Target, a DUF302 domain-containing protein from Arcobacteraceae: MKYQLTTNKSFDETYEALQESIVKNKFGLQHTHNVHEKLKAKDVELGRRCLILDICQPYIAKEILDIDPSVSSVLPCSISLYEDEGKTNICVVKPSFLFPQLNEKLKPLMQRVEKTIFKIIDEAAA

Starting antibody Fv (heavy chain H: and light chain L:, each numbered sequentially): VH: EVQLVESGGVLVKPGGSLKLSCAASGFTFSDYRMSWVRQTPEKRLEWVATIGRFKNKAYYTDDVKGRFTVSRDNARNNLFLQMSHLRSEDTGIYYCSRIDQEHNFDFWGRGTTLTVSS VL: DIQMTQSPTSLSVSVGETVTITCRISENFGNYLAWYQQKEGKSPQLLVYAASKLADGVPSRFSGSGSGTQYSLKINSLQSEDFGNYYCQHMNFASSTFGGGTKVEIK

This is the structural model for those sequences.
């Protein structure tokens, strides 16, 4: 139910590659959540770097919300970038798994959209 | 303190070539993306090129693609712009700029002046 | 390609007046919008980033606002040191575009 890759690239190089690939594929990066720094600011040590990238395509978002506005509860799509066992990992919950659980009419749209999201991840990991 | 010092701007004839340099200090140069931005005689600002941190990934405005090459030497804290096939519309002040983690041009050099004229 | 329209091209104003400069961009894919000030004979300096956040050391009389395709920079109670050129900028990871500029000069 998730799409995940491990790369030999460093964490910082992978983050840069994700940002490049997002723009190349006509998505926008809305926000990056720096989880380990946010926890550290509250004296909670995570022990690894972890970023959450909120990505959006505004025309796709409008199409989703025109079908069912309650789906806003799971937008925007989030790509996770994290360190594990000395390697950099990229992960997303498959849109074609997640969104149809809220509304079955979304399945064809999400099957198309996730191909682009997987391409973004594949390019960053290469 | 962050400093960026551009050099190499001169008078060049159309069709000529020139390499601009930018010396950086006061920060860890290799941690930052860097850009060249030019200002025309009419005071318009035009982004020219950006170079990333890794594998010399570079991005160019369309009208300089194939003519300009941005490069960096992280060991010597230098940014370069190699220019060829210069045109009169390339005339301007060329600024070196640092890109912060939020994608802003947070520090600019003083600029170096390029004039392309017969 | 991002098309940017900045207006007005120039303003003639007195100290103490309020100035508003606008910037329209052709599309918004979650990219950042910034404002720069350039005083005569100086390099540009960052004023506002992420549409509305003030850069360090920028006086509170400056403010940015807007979303989507339309953005504004406001200077409340303009001071003598605020005369100069102002530029909006749209930037994504791979490219950048500046507005045409606004000259703010003494009446």
């Amino acid at each position: 139910m998730k799409y995940q890759l491990t790369t030999n690239k460093s964490f910082d190089e992978t983050y840069e590659a994700l940002q490049e690939s997002i723009v190349k594929n006509k998505f926008g990066l809305q926000h990056t959540h720096n989880v380990h720094e946010k926890l550290k600011a509250k004296d909670v040590e995570l022990g690894r770097r972890c970023l959450i990238l909120d990505i959006c395509q505004p025309y796709i978002a409008k199409e989703i919300l025109d079908i069912d506005p309650s789906v806003s509860s799971v937008l925007p799509c989030s790509i996770s970038l994290y360190e594990d066992e000395g390697k950099t990992n990229i992960c997303v919950v498959k849109p074609s798994f997640l969104f149809p659980q809220l509304n079955e009419k979304l399945k064809p749209l999400m099957q198309r959209v996730e191909k682009t999201i997987f391409k973004i991840i594949d390019e960053a990991a290469a | 303190e962050v400093q960026l010092v551009e050099s190499g701007g001169v008078l060049v004839k159309p069709g000529g070539s020139l390499k601009l340099s930018c010396a950086a200090s006061g920060f860890t140069f290799s941690d930052y993306r860097m850009s060249w931005v030019r200002q025309t005689p009419e005071k318009r600002l035009e982004w020219v090129a950006t170079i990333g941190r890794f594998k010399n990934k570079a991005y160019y405005t369309d009208d300089v693609k194939g003519r300009f090459t941005v490069s960096r030497d992280n060991a010597r804290n230098n940014l370069f712009l190699q220019m060829s096939h210069l045109r009169s519309e390339d005339t301007g002040i060329y600024y070196c700029s640092r890109i912060d983690q939020e994608h802003n041009f947070d520090f600019w050099g003083r600029g170096t002046t390029l004039t392309v004229s017969s | 390609d991002i098309q940017m329209t900045q207006s007005p091209t120039s303003l003639s104003v007195s100290v103490g007046e309020t100035v508003t400069i606008t910037c329209r961009i052709s599309e918004n894919f979650g990219n950042y919008l910034a404002w720069y000030q350039q005083k005569e004979g100086k390099s540009p300096q960052l004023l506002v980033y992420a549409a509305s956040k003030l850069a360090d050391g920028v006086p509170s009389r400056f403010s940015g606002s807007g979303s989507g395709t339309q953005y504004s920079l406001k200077i409340n109670s303009l001071q003598s040191e605020d005369f100069g050129n102002y530029y909006c900028q749209h930037m994504n990871f791979a490219s950048s575009t500046f507005g045409g500029g606004t000259k703010v000069e003494i009446k």

All structures and binding effects here come from computer modelling, not from measurement.

## Round 1

Q: H:F29, in CDR-H1, makes no stable contact with the target. What does H:F29L do?

A: Predicted binding is essentially unchanged, so the starting design remains the parent sequence. Leucine makes no stable contact either, and this hydrophobic swap probably matters little to the interface.

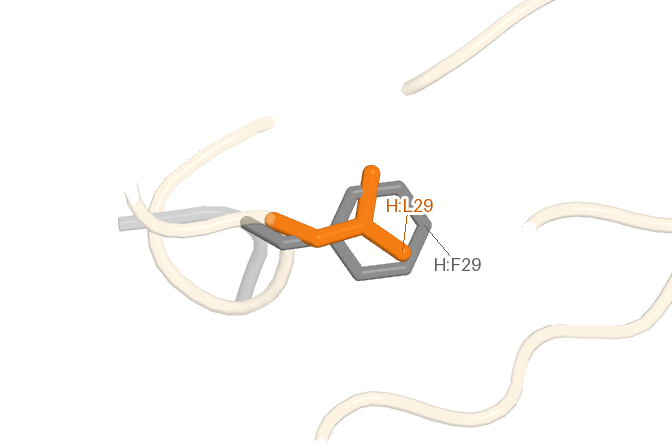
H:F29L, with no target residue near enough to draw; close-ups show old side chains in gray, new ones in orange and target residues in blue. Dashes in these pictures mark polar contacts in a single prediction; the description keeps to bonds found in a majority of the models.

## Round 2

Q: In CDR-H2, H:F54 rests against the target's helical residues D12, E13 and E16. How does H:F54W fare?

A: It is predicted to bind far worse and is dropped. The model cannot place the variant with confidence, so its contacts are unknown. The larger indole may not fit where the phenyl ring lies along the helix.

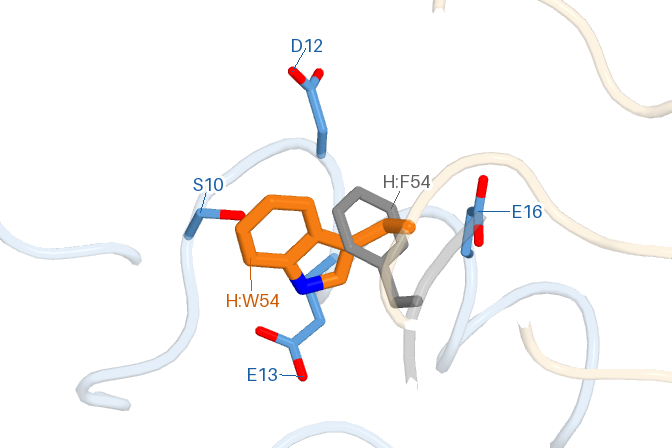
H:F54W beside target S10, D12, E13 and E16.

## Round 3

Q: H:G52 in CDR-H2 grazes target E16, while L:F29 in CDR-L1 lies against target P58 and Y59. What follows from H:G52S with L:F29Y?

A: The calculation strongly disfavors the pair, and the parent sequence stays. No reliable complex emerges. Each substitution brings a hydroxyl that could be costly to bury, but this round cannot separate their effects.

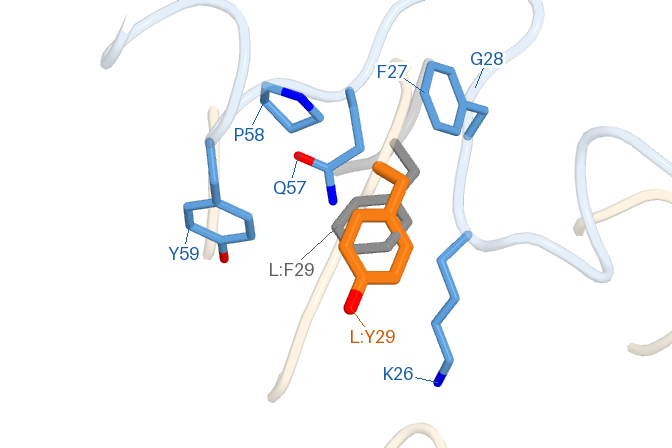
L:F29Y near target K26, F27, G28, Q57, P58 and Y59.

## Round 4

Q: H:R53 in CDR-H2 forms a salt bridge with target D12, and meets E16 through packing and a backbone hydrogen bond. L:F93 in CDR-L3 sits against target E16, Q19 and E20. What if H:R53H and L:F93H are combined?

A: Together they are expected to hurt badly and are discarded. The binding mode becomes uncertain. Histidine is shorter than arginine, mostly uncharged and more polar than phenylalanine, so the salt bridge, the packing or both may suffer.

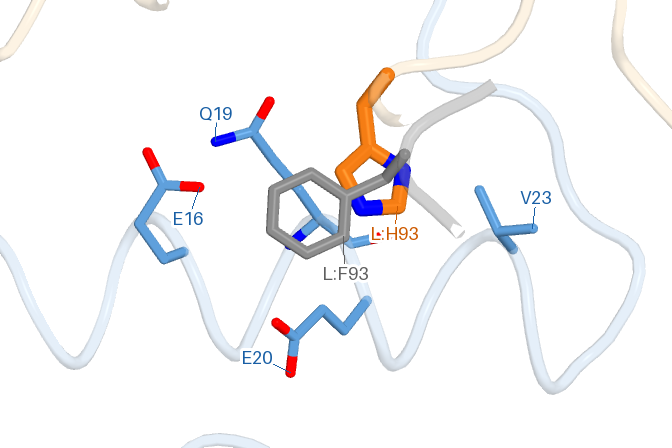
L:F93H with target E16, Q19, E20 and V23.

## Round 5

Q: L:G30 in CDR-L1 brushes target G28 and L29, and L:A94 in CDR-L3 just reaches target V23. How do L:G30K and L:A94E affect the design?

A: They are predicted to weaken binding sharply, and neither is kept. There is no trustworthy structure to inspect. Both put a charge beside nonpolar target residues, and the glutamate might also be repelled by target E20, but either could be responsible.

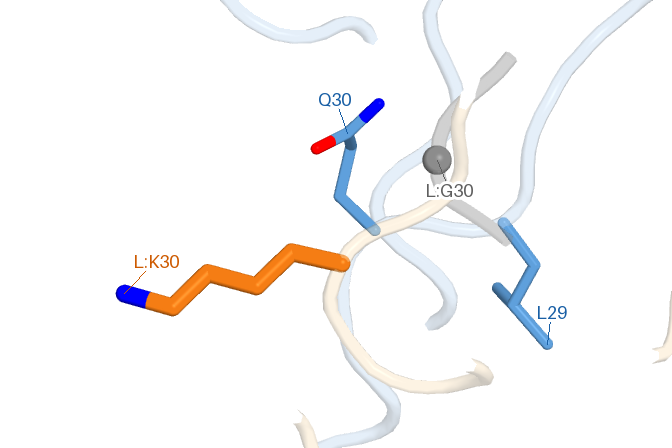
L:G30K, overlaid on the parent sequence's pose, with target L29 and Q30.

## Round 6

Q: H:Y59 in CDR-H2 hydrogen-bonds to target E20 and packs against it. L:N28 in CDR-L1 lightly touches target P58. What comes of H:Y59L plus L:N28D?

A: This variant is predicted to bind much worse, with no dependable placement on the target, and is set aside. Leucine cannot supply tyrosine's hydrogen bond. That is a plausible cause, although the added aspartate may contribute.

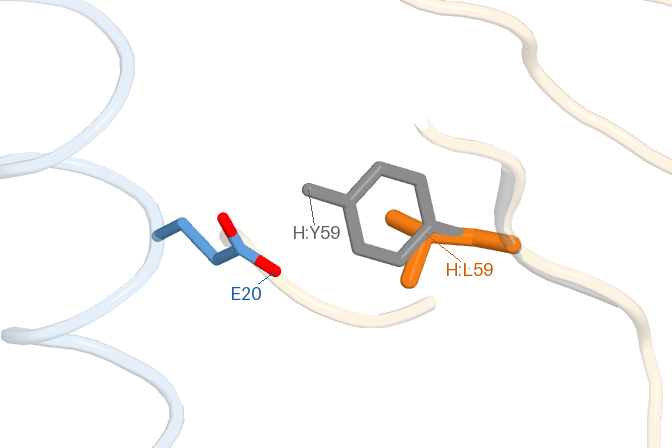
H:Y59L, superimposed on the parent sequence's pose, next to target E20.

## Round 7

Q: H:G52 has only a glancing contact with target E16. What does H:G52S do alone?

A: It is expected to hurt, though less than the pair in round 3, and is not retained. Serine still only grazes E16, while neighboring H:R53 stops packing against that residue. The polar side chain may disturb how the loop sits.

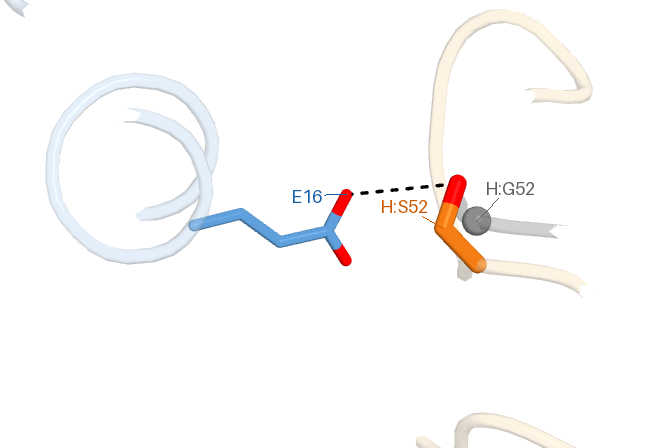
H:G52S beside target E16.

## Round 8

Q: H:Y59 packs on and hydrogen-bonds to target E20, and L:Y32 in CDR-L1 skims target Q30. What is the effect of H:Y59S with L:Y32F?

A: The pair is heavily disfavored by the calculation, so the starting design is still the parent sequence. The model settles on no convincing complex. Serine keeps a hydroxyl but probably lacks the reach to deliver it to E20; the part played by L:Y32F is unresolved.

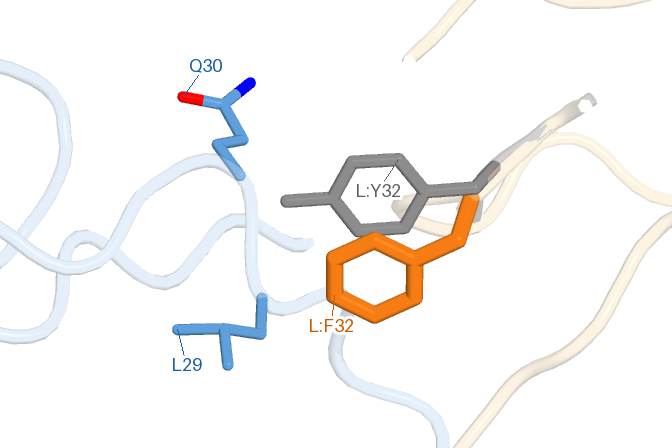
L:Y32F near target L29 and Q30.

## Round 9

Q: L:A94 makes only marginal contact with target V23. What happens with L:A94L?

A: The variant is predicted to bind better and becomes the parent sequence. Leucine packs against target V23 and K24, likely covering nonpolar surface that alanine is too short to reach. The gain comes despite H:K57 now lying near the like charge of K24.

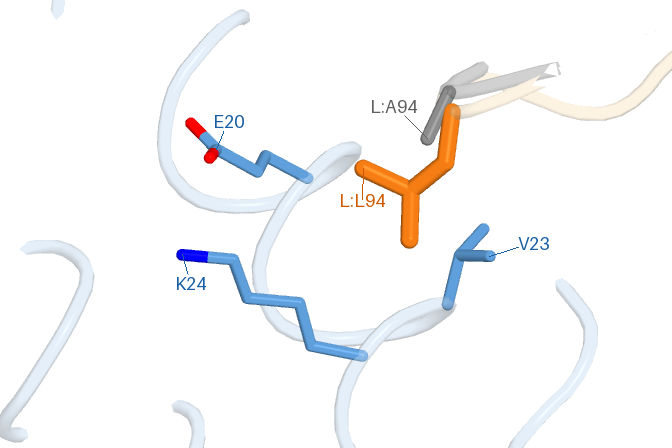
L:A94L with target E20, V23 and K24.

## Round 10

Q: H:F54 lies across target D12, E13 and E16, and L:Y32 now brushes target L29. How do H:F54Y and L:Y32N fare?

A: They are predicted to weaken binding and are left behind. Tyrosine keeps the packing partners of H:F54, but the new asparagine has no lasting target contact. H:K55 loses its packing on target E13, while H:R53 gains a salt bridge with E16. These mixed changes do not show which substitution causes the decline.

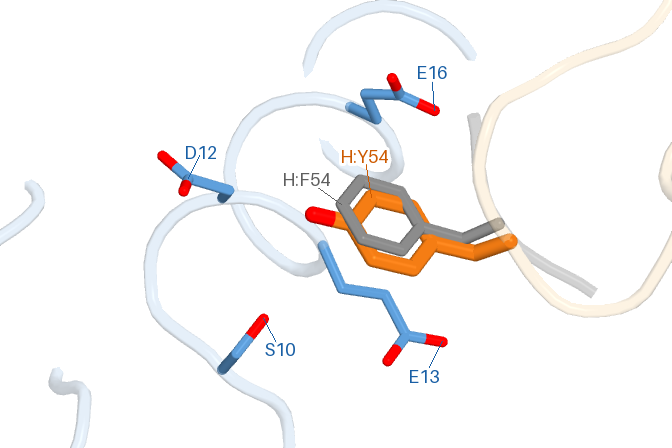
H:F54Y alongside target S10, D12, E13 and E16.

## Round 11

Q: H:K55 in CDR-H2 packs against target E13 and forms a salt bridge with it, while L:G30 grazes target L29. What do H:K55R and L:G30Q bring?

A: The calculation is about indifferent, and the parent sequence stands. Arginine preserves both interactions with E13, suggesting that either positive residue can serve. Glutamine packs against target G28 and L29, but H:H103 loses its hydrogen bond to target Q19, so gains and losses may cancel.

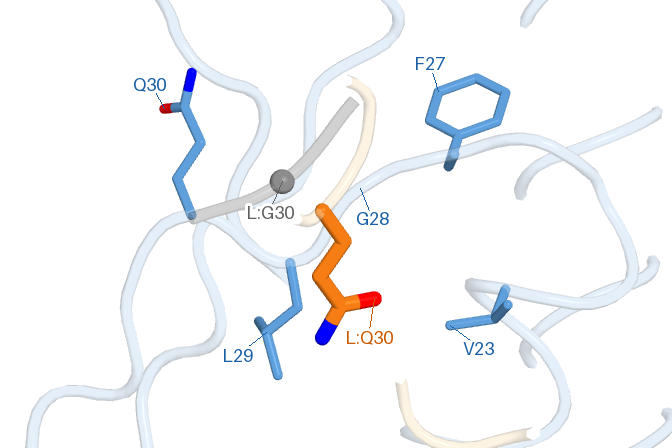
L:G30Q near target V23, F27, G28, L29 and Q30.

## Round 12

Q: H:G52 just touches target E16, and H:H103 in CDR-H3 hydrogen-bonds to target Q19. What results from H:G52A with H:H103L?

A: The pair is expected to help, and both enter the parent sequence. Alanine brushes target E16 and E20, while leucine makes no steady contact. H:F54 gains a backbone hydrogen bond to E16, and H:K57 forms a salt bridge with E16 and no longer sits close to target K24. L:F93 trades packing on E16 for target V23, and H:K55 stops packing on target E13.

A small nonpolar methyl may settle CDR-H2 in a way that serine's polar side chain does not. Neither substitution is tested alone, however, so the credit belongs to the pair.

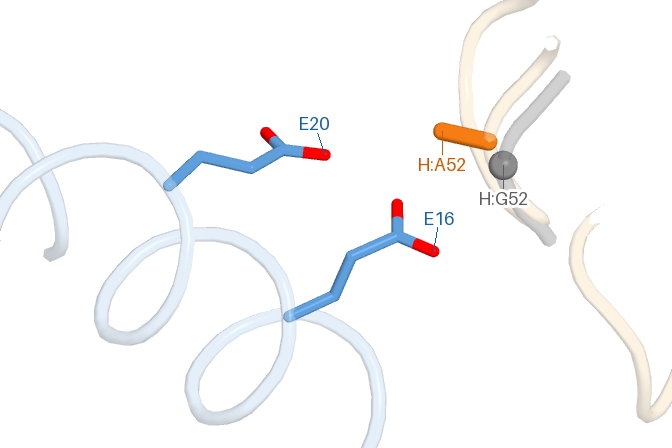
H:G52A beside target E16 and E20.

## Round 13

Q: In this parent sequence, H:R53 makes a backbone hydrogen bond to target E16, and L:N92 in CDR-L3 rests on target V23. What about H:R53D with L:N92F?

A: Predicted binding is far worse, and the variant, which cannot be positioned reliably, is dropped. Aspartate would bring negative charge toward target D12 and E16, and phenylalanine may crowd V23. Either could explain the result.

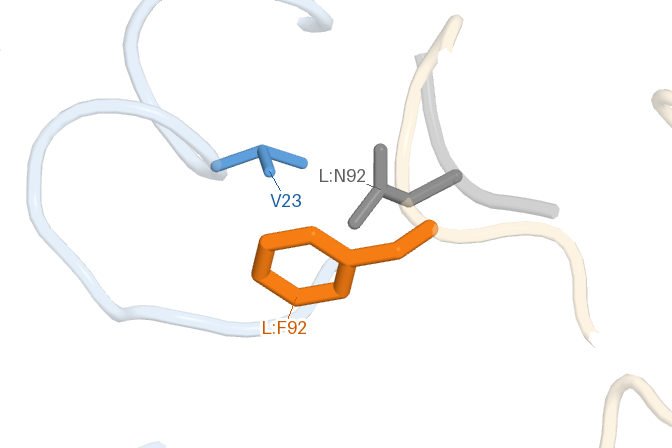
L:N92F, laid onto the parent sequence's pose, with target V23.

## Round 14

Q: H:F54 packs along target D12, E13 and E16, with a backbone hydrogen bond to E16. H:Y59 still packs on and hydrogen-bonds to target E20. How does H:F54Y fare with H:Y59W?

A: The calculation disfavors them by a wide margin, and neither is carried forward. The complex is too uncertain to read contacts from. Tryptophan changes the ring shape and removes the hydroxyl facing E20, but H:F54Y also appears in the disfavored pair of round 10 and may share the blame.

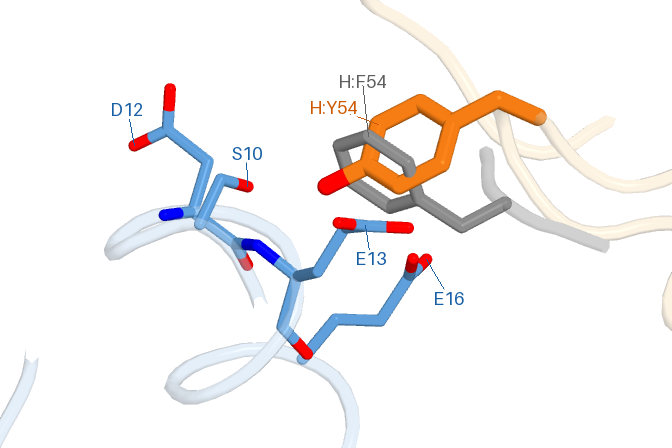
H:F54Y with target S10, D12, E13 and E16.

## Round 15

Q: Neither H:Q101 in CDR-H3 nor L:M91 in CDR-L3 contacts the target consistently. What do H:Q101N and L:M91Y do?

A: They are predicted to strengthen binding, and both are kept. Asparagine lightly touches target Y15 and Q19, while tyrosine makes no stable contact. L:F29 gains packing on target F27, and L:F93 loses it on target E20 and V23. The contacts do not clearly explain the gain, which may come from reshaping of the loops.

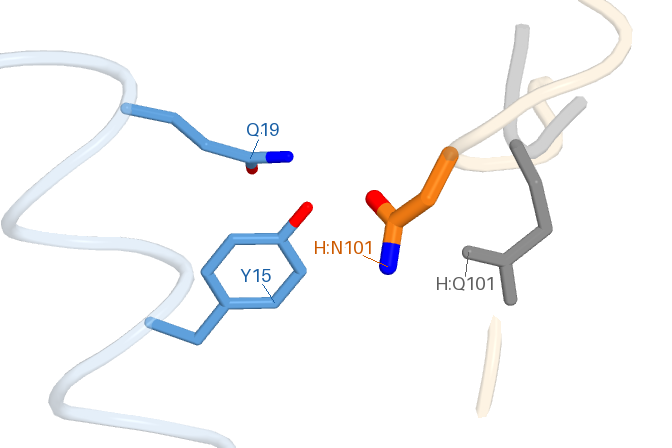
H:Q101N near target Y15 and Q19.

## The final design

The best design overall carries H:G52A, H:Q101N, H:H103L, L:M91Y and L:A94L. It has a confidently modelled interface and is predicted to bind far better than the start.

Final sequence: VH: EVQLVESGGVLVKPGGSLKLSCAASGFTFSDYRMSWVRQTPEKRLEWVATIARFKNKAYYTDDVKGRFTVSRDNARNNLFLQMSHLRSEDTGIYYCSRIDNELNFDFWGRGTTLTVSS VL: DIQMTQSPTSLSVSVGETVTITCRISENFGNYLAWYQQKEGKSPQLLVYAASKLADGVPSRFSGSGSGTQYSLKINSLQSEDFGNYYCQHYNFLSSTFGGGTKVEIK

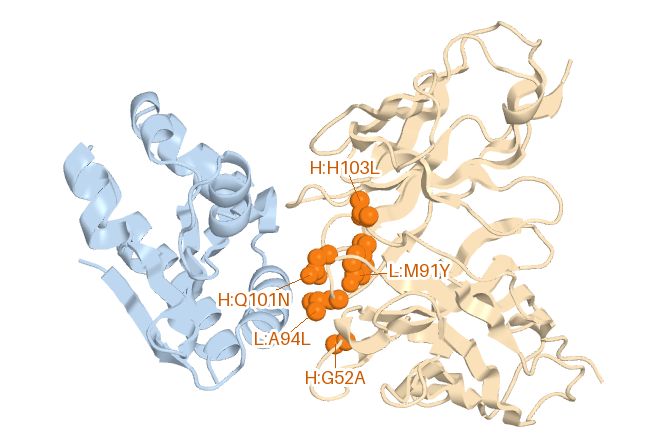
The whole final complex, with the target in pale blue, the binder in pale orange and side chains that differ from the start as orange spheres.

## What this target wants

The predictions favor positive side chains facing the target's acidic helix. In the final model, salt bridges join H:R53 to D12, H:K55 to E13, H:K57 to E16 and E20, and H:R33 to E20. H:R33 also hydrogen-bonds to target Q19, and arginine appears acceptable in place of H:K55. Among these charges, the model prefers the phenyl ring of H:F54 along the helix and the tyrosine H:Y59 at E20.

On the light chain, the predictions favor mostly hydrophobic packing. L:L94 meets target E20, V23 and K24, and is the only substitution shown to improve predicted binding on its own. L:F93 covers target Q19 and L29, the compact L:N92 rests on V23, and L:F29 lies against K26, F27, P58 and Y59.

The clearest things to avoid are tryptophan in place of H:F54 and serine in place of H:G52, where alanine is accommodated. Replacing H:R53, H:Y59, L:F29, L:N92 or L:F93, introducing H:F54Y, or adding the charges of L:G30K and L:A94E is also disfavored, although that evidence comes only from paired substitutions.